Tuning a minibinder against a Paenibacillus OmpR/PhoB-type domain

The target is an OmpR/PhoB-type domain-containing protein from Paenibacillus: MNEHKIYLRENCFIDFKKSIFMKKDLPCALTQNEIRLLELLTANSGQIVTYTALLAIFYDEIESRNLHVHMSRLRKKIEEVPRKPINLLSVRGIGYILVVQDPEIQRCAK

The starting design is a 77-residue minibinder: SNRLVQEMFASLVTSLGSELEEMSDEELEDLAEAVVWANRRRIARESGMSEEEFERERLRYQRELAAMLRDYKAKNQ

Backbone model:
């Protein structure tokens, strides 16, 4: 059984099946590139993902050199305050970290 | 040392491996700061601290993690 919703914080989650980010009750559509980024970042949540690893998902596109533009756009969709991110964090010169909600909290009600 | 710091260190060794050996001490400090910040709510919850209490301890966690990373780098050169 595959899990397709990943919470970043209370009432805010990525729905990989629908390709949306639900910000409380407001759906935000995610592009295929944003889904690919989020798949890699969530699989490594709380851990650094290097620029090299992130850029590998853009092998077909000239825009691969614009990683920071894609991350800025993603922050506008997923962060409460994009200029003060709490979920999608940059580590200068190295890569990015995605912070997700503690899985224990997400599943305790069951 | 602190178990949560040890867990963060182990995770970084797993994900970065030999890339840690090529990082400057400044880069390792920046990495430690980012990782501790990324895990702040988990650290507070598992340590029984409020987020305010953790904020007063954050630099200690960062310094400890950075020291472990520098020690790891030194052992592998």
């Amino acid at each position: 059984m595959n899990e397709h919703k990943i919470y970043l914080r209370e009432n805010c989650f990525i729905d990989f099946k629908k390709s949306i980010f639900m910000k409380k009750d407001l759906p935000c559509a995610l592009t295929q590139n944003e889904i690919r980024l989020l798949e890699l970042l969530t699989a490594n949540s709380g851990q650094i993902v290097t620029y090299t690893a992130l850029l590998a998902i853009f092998y077909d596109e000239i825009e691969s050199r614009n990683l920071h533009v894609h991350m800025s756009r993603l922050r506008k969709k997923i962060e409460e305050v994009p200029r003060k991110p709490i979920n999608l964090l940059s580590v200068r010169g190295i890569g990015y970290i995605l912070v997700v909600q503690d899985p224990e909290i997400q599943r305790c009600a069951k | 040392s602190n178990r949560l710091v040890q867990e963060m260190f182990a995770s970084l060794v797993t994900s970065l491996g030999s890339e840690l050996e090529e990082m400057s001490d400044e880069e390792l400090e920046d990495l430690a700061e980012a990782v501790v910040w990324a895990n702040r709510r988990r650290i507070a919850r598992e340590s029984g601290m409020s987020e305010e209490e953790f904020e007063r301890e954050r630099l200690r966690y960062q310094r400890e993690l950075a020291a472990m990373l520098r020690d790891y780098k030194a052992k592998n050169q």

The site combines greasy target side chains (I48, L89, V91, I94, I97) with polar loop residues (Q47, R92, D102). At the start, binder L16 and L31 rest on I48, M23 on I94, W37 on L89 and A38 on I97. Binder S11 hydrogen-bonds to Q47, and R45 forms a salt bridge with D102.

Every structure and outcome here comes from computation, with nothing measured at the bench. Each round makes substitutions in the best design so far, called the parent, and is judged against it.

1. True or false: L12->E with L31->M would outperform the parent? False, it is predicted to underperform. Binder L31 sits against target I48, and L12 grazes it. The variant has no reliable pose to inspect, but a charged glutamate beside that greasy side chain is a plausible liability.

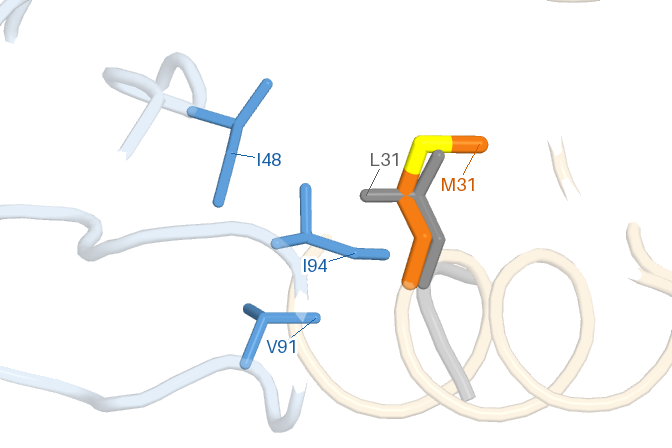
L31->M near target I48, V91 and I94, laid onto the parent's pose, with the old side chain gray, the new one orange and target residues blue. In every panel, a dashed line is a polar contact in that particular model; the text counts only contacts that most of the models share.

2. Does N39->Q bind less well than the parent? Yes, the prediction is weaker binding. Binder N39 only brushes target G46, and glutamine keeps its amide while adding one carbon. The variant cannot be placed with confidence, which so slight a contact does not explain.

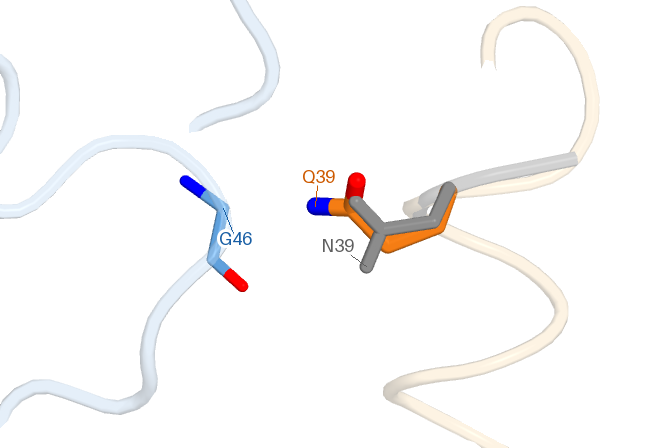
N39->Q beside target G46, laid onto the parent's pose.

3. Do E26->I, V35->A and N39->L hurt? Yes, they hurt predicted binding. These binder positions lightly touch target R92, I97 and G46, respectively. The set removes a charge, trims a hydrophobic side chain and discards an amide. No dependable pose emerges, and the blame cannot be divided.

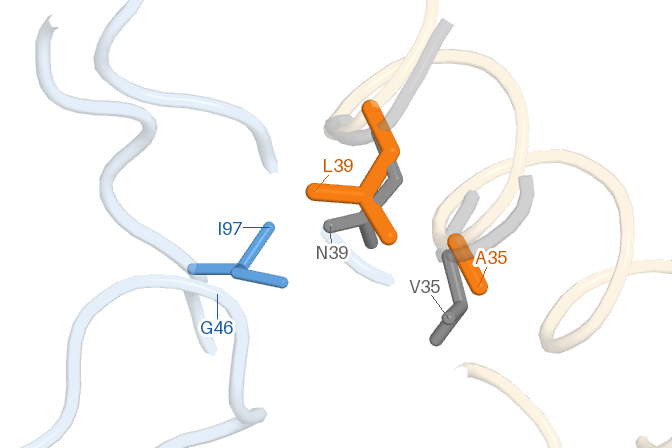
N39->L and V35->A with target G46 and I97.

4. What's the likely effect of E27->R, D30->E, W37->F and Q62->E? Likely a gain, and this becomes the parent. Where binder E27 skimmed target I94, R27 lies against it and hydrogen-bonds to the backbone of target R92. F37 keeps the tryptophan's contact with target L89, while E30 and E62 make no lasting contact. Binder S11 and L16 lose their holds on Q47 and I48. Arginine's reach may be the benefit, though it is not tested alone.

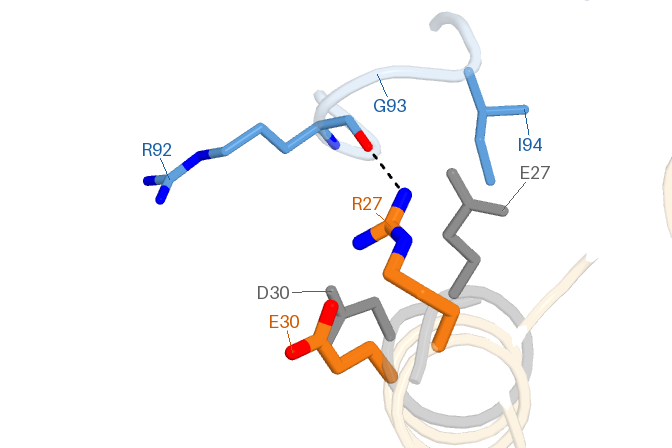
E27->R and D30->E by target R92, G93 and I94.

5. Are E19->S and R45->K beneficial, detrimental or neutral? Strongly detrimental in the prediction, with no trustworthy pose. Binder E19 hardly meets target T50, but R45 leans on target D102 and pairs with its charge. Lysine stays positive yet lacks arginine's broad hydrogen-bonding tip, which may matter, although S19 could also contribute.

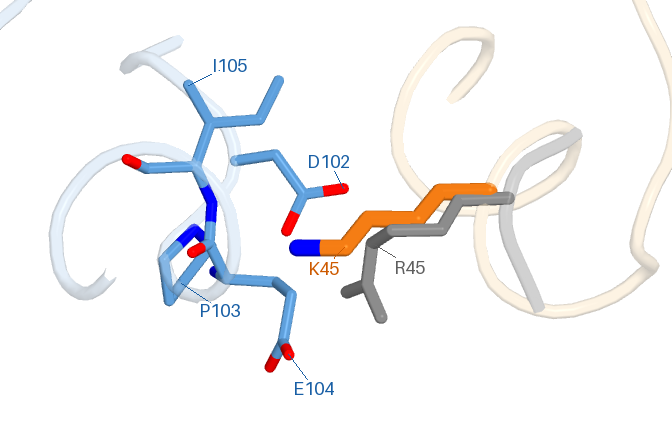
R45->K near target D102, E104 and I105, laid onto the parent's pose.

6. Would M23->L, A34->V and N39->Q outperform the parent? Yes, they are predicted to, and all are kept. The partners stay the same: binder 23 meets target I94, 34 meets V91, and 39 hydrogen-bonds to the G46 backbone. Valine may fill the space against V91 more fully. N39->Q lost ground alone in round 2, so either its setting matters or its companions compensate.

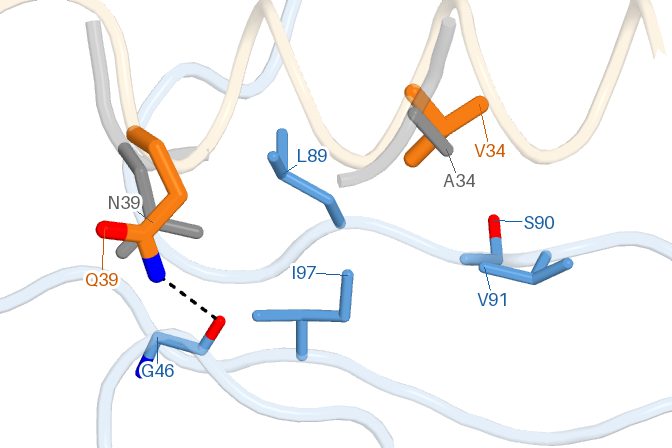
A34->V and N39->Q with target G46, L89, V91 and I97.

7. Does the variant with E30->M and V34->A bind less well? Yes, according to the model. In this parent, binder E30 forms a salt bridge with target R92, which neutral methionine cannot do. A34 only grazes target V91, where valine was snug. New contacts from binder L31 to I94 and A38 to G46 apparently fail to compensate.

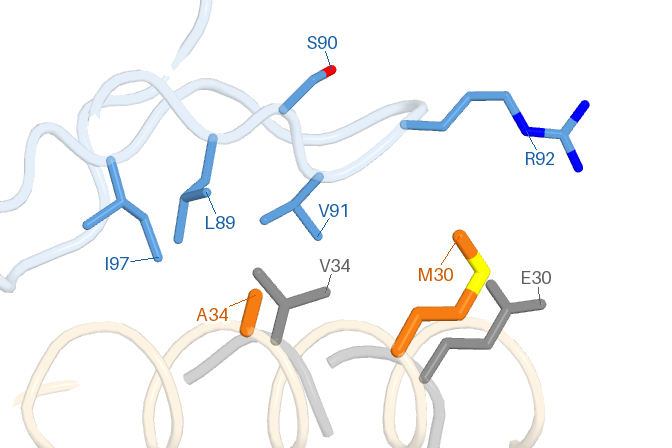
V34->A and E30->M near target L89, V91, R92 and I97.

8. Do S15->Q and V34->P hurt? No, they help predicted binding and carry forward. Binder S15 barely reached target I48 and T50, whereas the longer Q15 hydrogen-bonds to the I48 backbone. P34 still nestles against target V91, though binder L23 leaves I94. Proline often strains a helix, but its compact, nonpolar ring seems to be accommodated here. Either substitution could account for the gain.

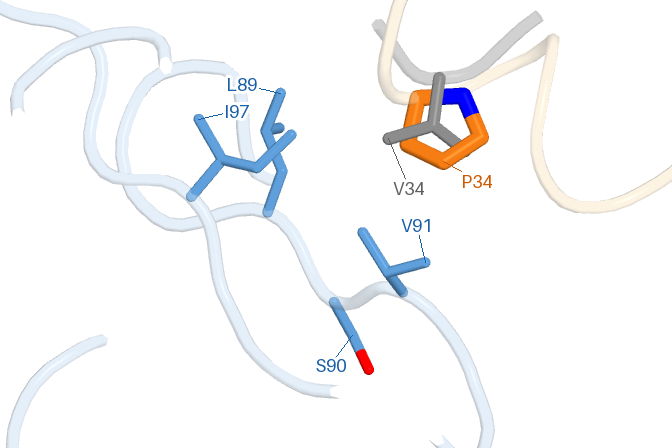
V34->P with target L89, S90, V91 and I97.

9. What should we expect from R40->A? A loss in predicted binding. Binder R40 only skims target I86 and V99, and alanine loses even that. Since nothing else is substituted, the arginine evidently contributes, perhaps through its reach or its charge.

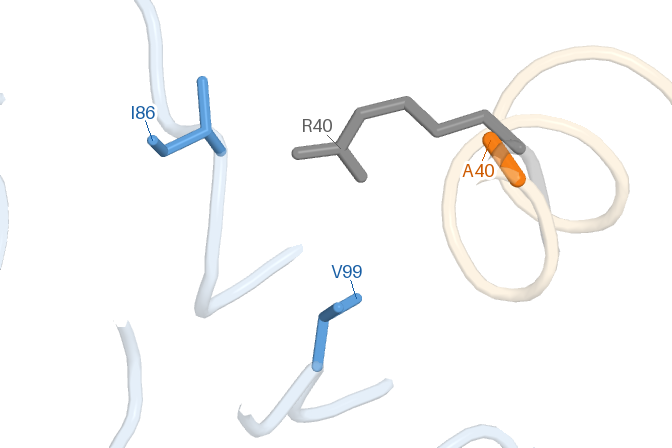
R40->A opposite target I86 and V99.

10. Is the set R27->E, E30->D and P34->V beneficial, detrimental or neutral? Heavily detrimental, the model says. Binder D30 retains the salt bridge with target R92, and V34 meets both L89 and V91. Binder Q15 and L23 even add contacts. But E27 loses the arginine's packing and backbone hydrogen bond at R92. That suggests those interactions matter more than avoiding two neighboring positive charges.

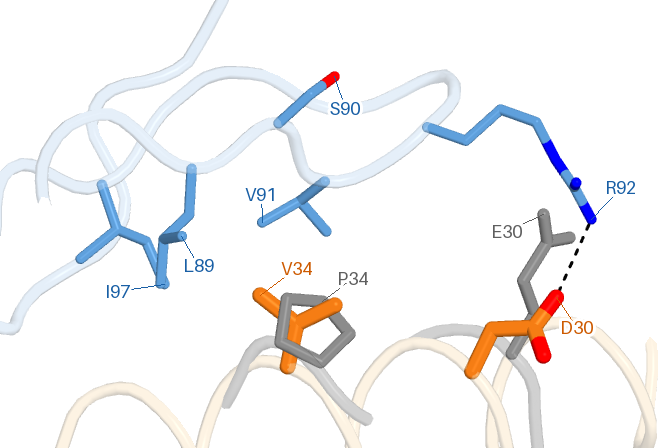
P34->V and E30->D near target L89, V91 and R92.

11. True or false: L12->Q, P34->D and A38->R would beat the parent? False, they are predicted to fall far behind. These binder positions sit on target I48, V91 and I97, respectively. Each trades a nonpolar side chain for a polar or charged one, which probably suits that greasy surface poorly. The variant finds no convincing pose.

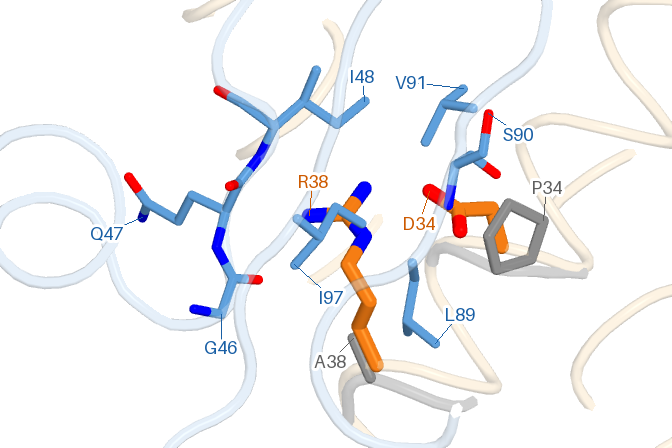
A38->R and P34->D near target I48, L89, V91 and I97, laid onto the parent's pose.

12. Do L16->Y, F37->M and A38->L weaken binding? Yes, the predicted drop is large, and the pose is uncertain. In the parent, binder L16 rests on target I94, F37 on I86 and L89, and A38 on I97. The replacements remain largely hydrophobic, so shape may be at fault: 16 and 38 grow, while 37 loses its flat ring.

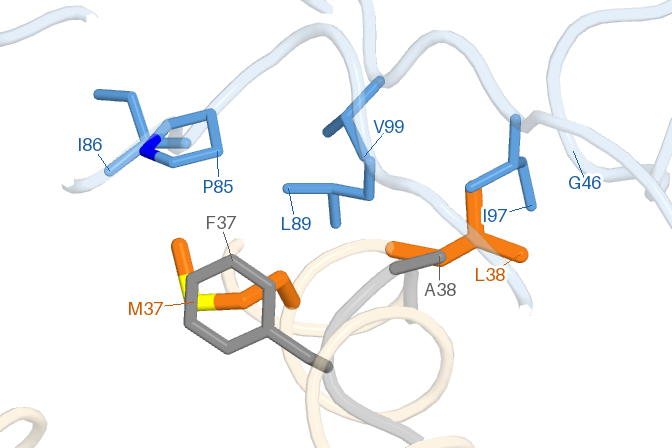
A38->L and F37->M near target G46, I86, L89 and I97.

13. Does R41->D hurt? No, it improves predicted binding and joins the parent. Binder R41 had no stable partner, while D41 tucks against target I105. Its neighbor R40 now lies on target I86 and hydrogen-bonds to that residue's backbone. Aspartate is an unusual match for isoleucine, so the gain may be partly indirect, with less repulsion among the binder's arginines letting R40 settle.

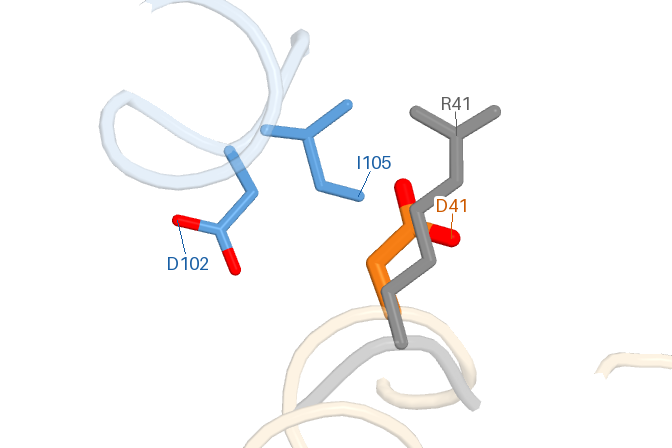
R41->D beside target D102 and I105.

14. What's the likely effect of S11->G, P34->A, V35->Q and F37->M? Likely a large loss. Binder Q35 gains a hydrogen bond to the target G46 backbone, and position 11 still just brushes Q47. However, A34 loosens on target V91, M37 gives up I86 and L89, and binder L12 slips off I48. The new hydrogen bond seems poor payment for that packing.

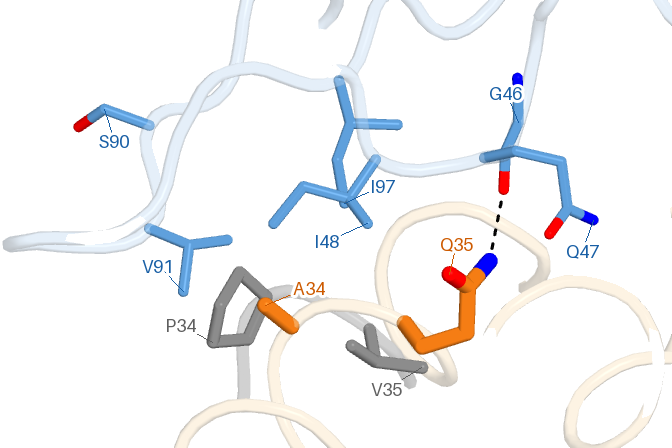
P34->A and V35->Q near target G46, I48, V91 and I97.

15. Are S11->Q, Q15->S, R27->L and F37->Y beneficial, detrimental or neutral? Very detrimental, by prediction. Binder Q11 stays marginal, while S15 and L27 lose the hydrogen bonds to the target backbone at I48 and R92. Y37 keeps target L89 and reaches V99 and Q101, but leaves I86, as does binder R40. Around target I94, binder L23 and L31 replace L16, and E26 pairs with R92. The lost backbone bonds may outweigh these additions.

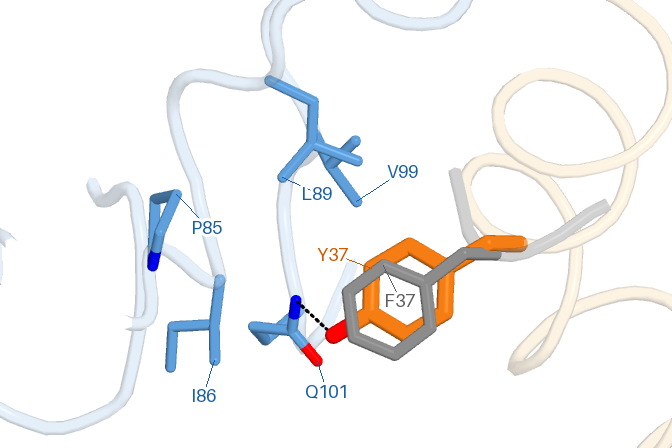
F37->Y with target I86, L89, V99 and Q101.

16. Would R27->N, L31->I, D41->A and R42->F outperform the parent? No, they are predicted to do much worse. Binder I31 sits closer against target V91 and I94, but N27, A41 and F42 lose touch with R92, I105 and D102, respectively. Binder R40 also stops packing on I86. Asparagine can donate hydrogen bonds but may be too short here, one of several possible causes.

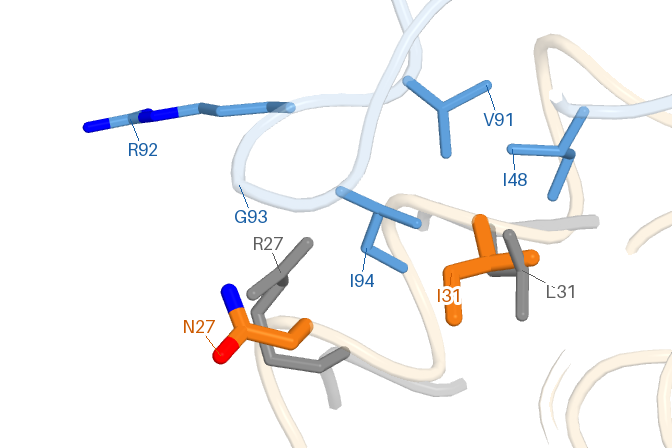
L31->I and R27->N near target I48, V91, R92 and I94.

17. Does the variant with Q15->D and R42->W bind less well? Yes, far less well in the model, with no reliable pose. Binder Q15 lies along target Q47 and I48 and hydrogen-bonds to the I48 backbone. Aspartate is shorter and lacks the amide donor, a plausible cost, though bulky W42 replacing an arginine near target D102 may share the blame.

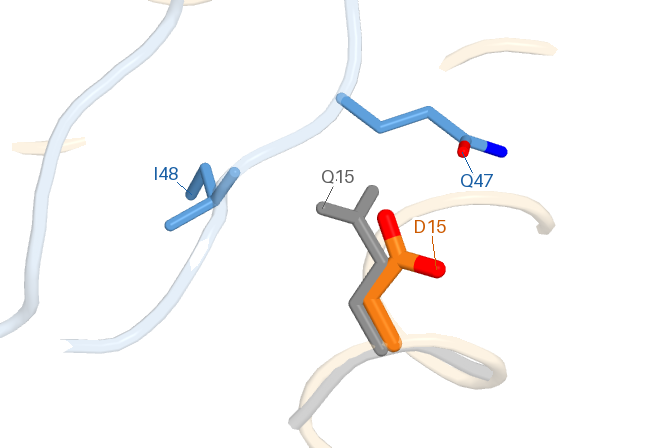
Q15->D by target Q47 and I48.

The best design overall comes from round 13. It has a confidently modelled interface and is predicted to bind far better than the start: SNRLVQEMFASLVTQLGSELEELSDERLEELAEPVVFAQRDRIARESGMSEEEFERERLRYERELAAMLRDYKAKNQ

It carries S15->Q, M23->L, E27->R, D30->E, A34->P, W37->F, N39->Q, R41->D and Q62->E.

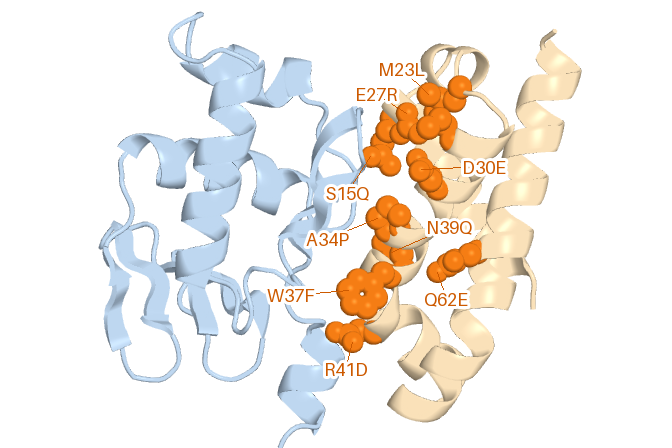
The final complex, target pale blue and binder pale orange, with side chains that differ from the start as orange spheres.

So what does this target want? The predictions favor a well-fitted nonpolar center: binder L12 on target I48, L16 on I94, a compact P34 on V91, an aromatic F37 on I86 and L89, and a small A38 on I97.

Around it, they favor long polar side chains that reach the target's backbone: binder Q15 to I48, R27 to R92, Q39 to G46 and R40 to I86. They also favor an acid at binder 30 facing target R92, arginine at 45 facing D102, and aspartate over arginine at 41.

The predictions discourage polar or charged groups at binder 12, 34 and 38, extra bulk at 38, methionine at 37, and shorter side chains at 15, 27 or 40. Only positions 39, 40 and 41 are tested alone, so the other preferences are inferred from grouped substitutions and modelled contacts.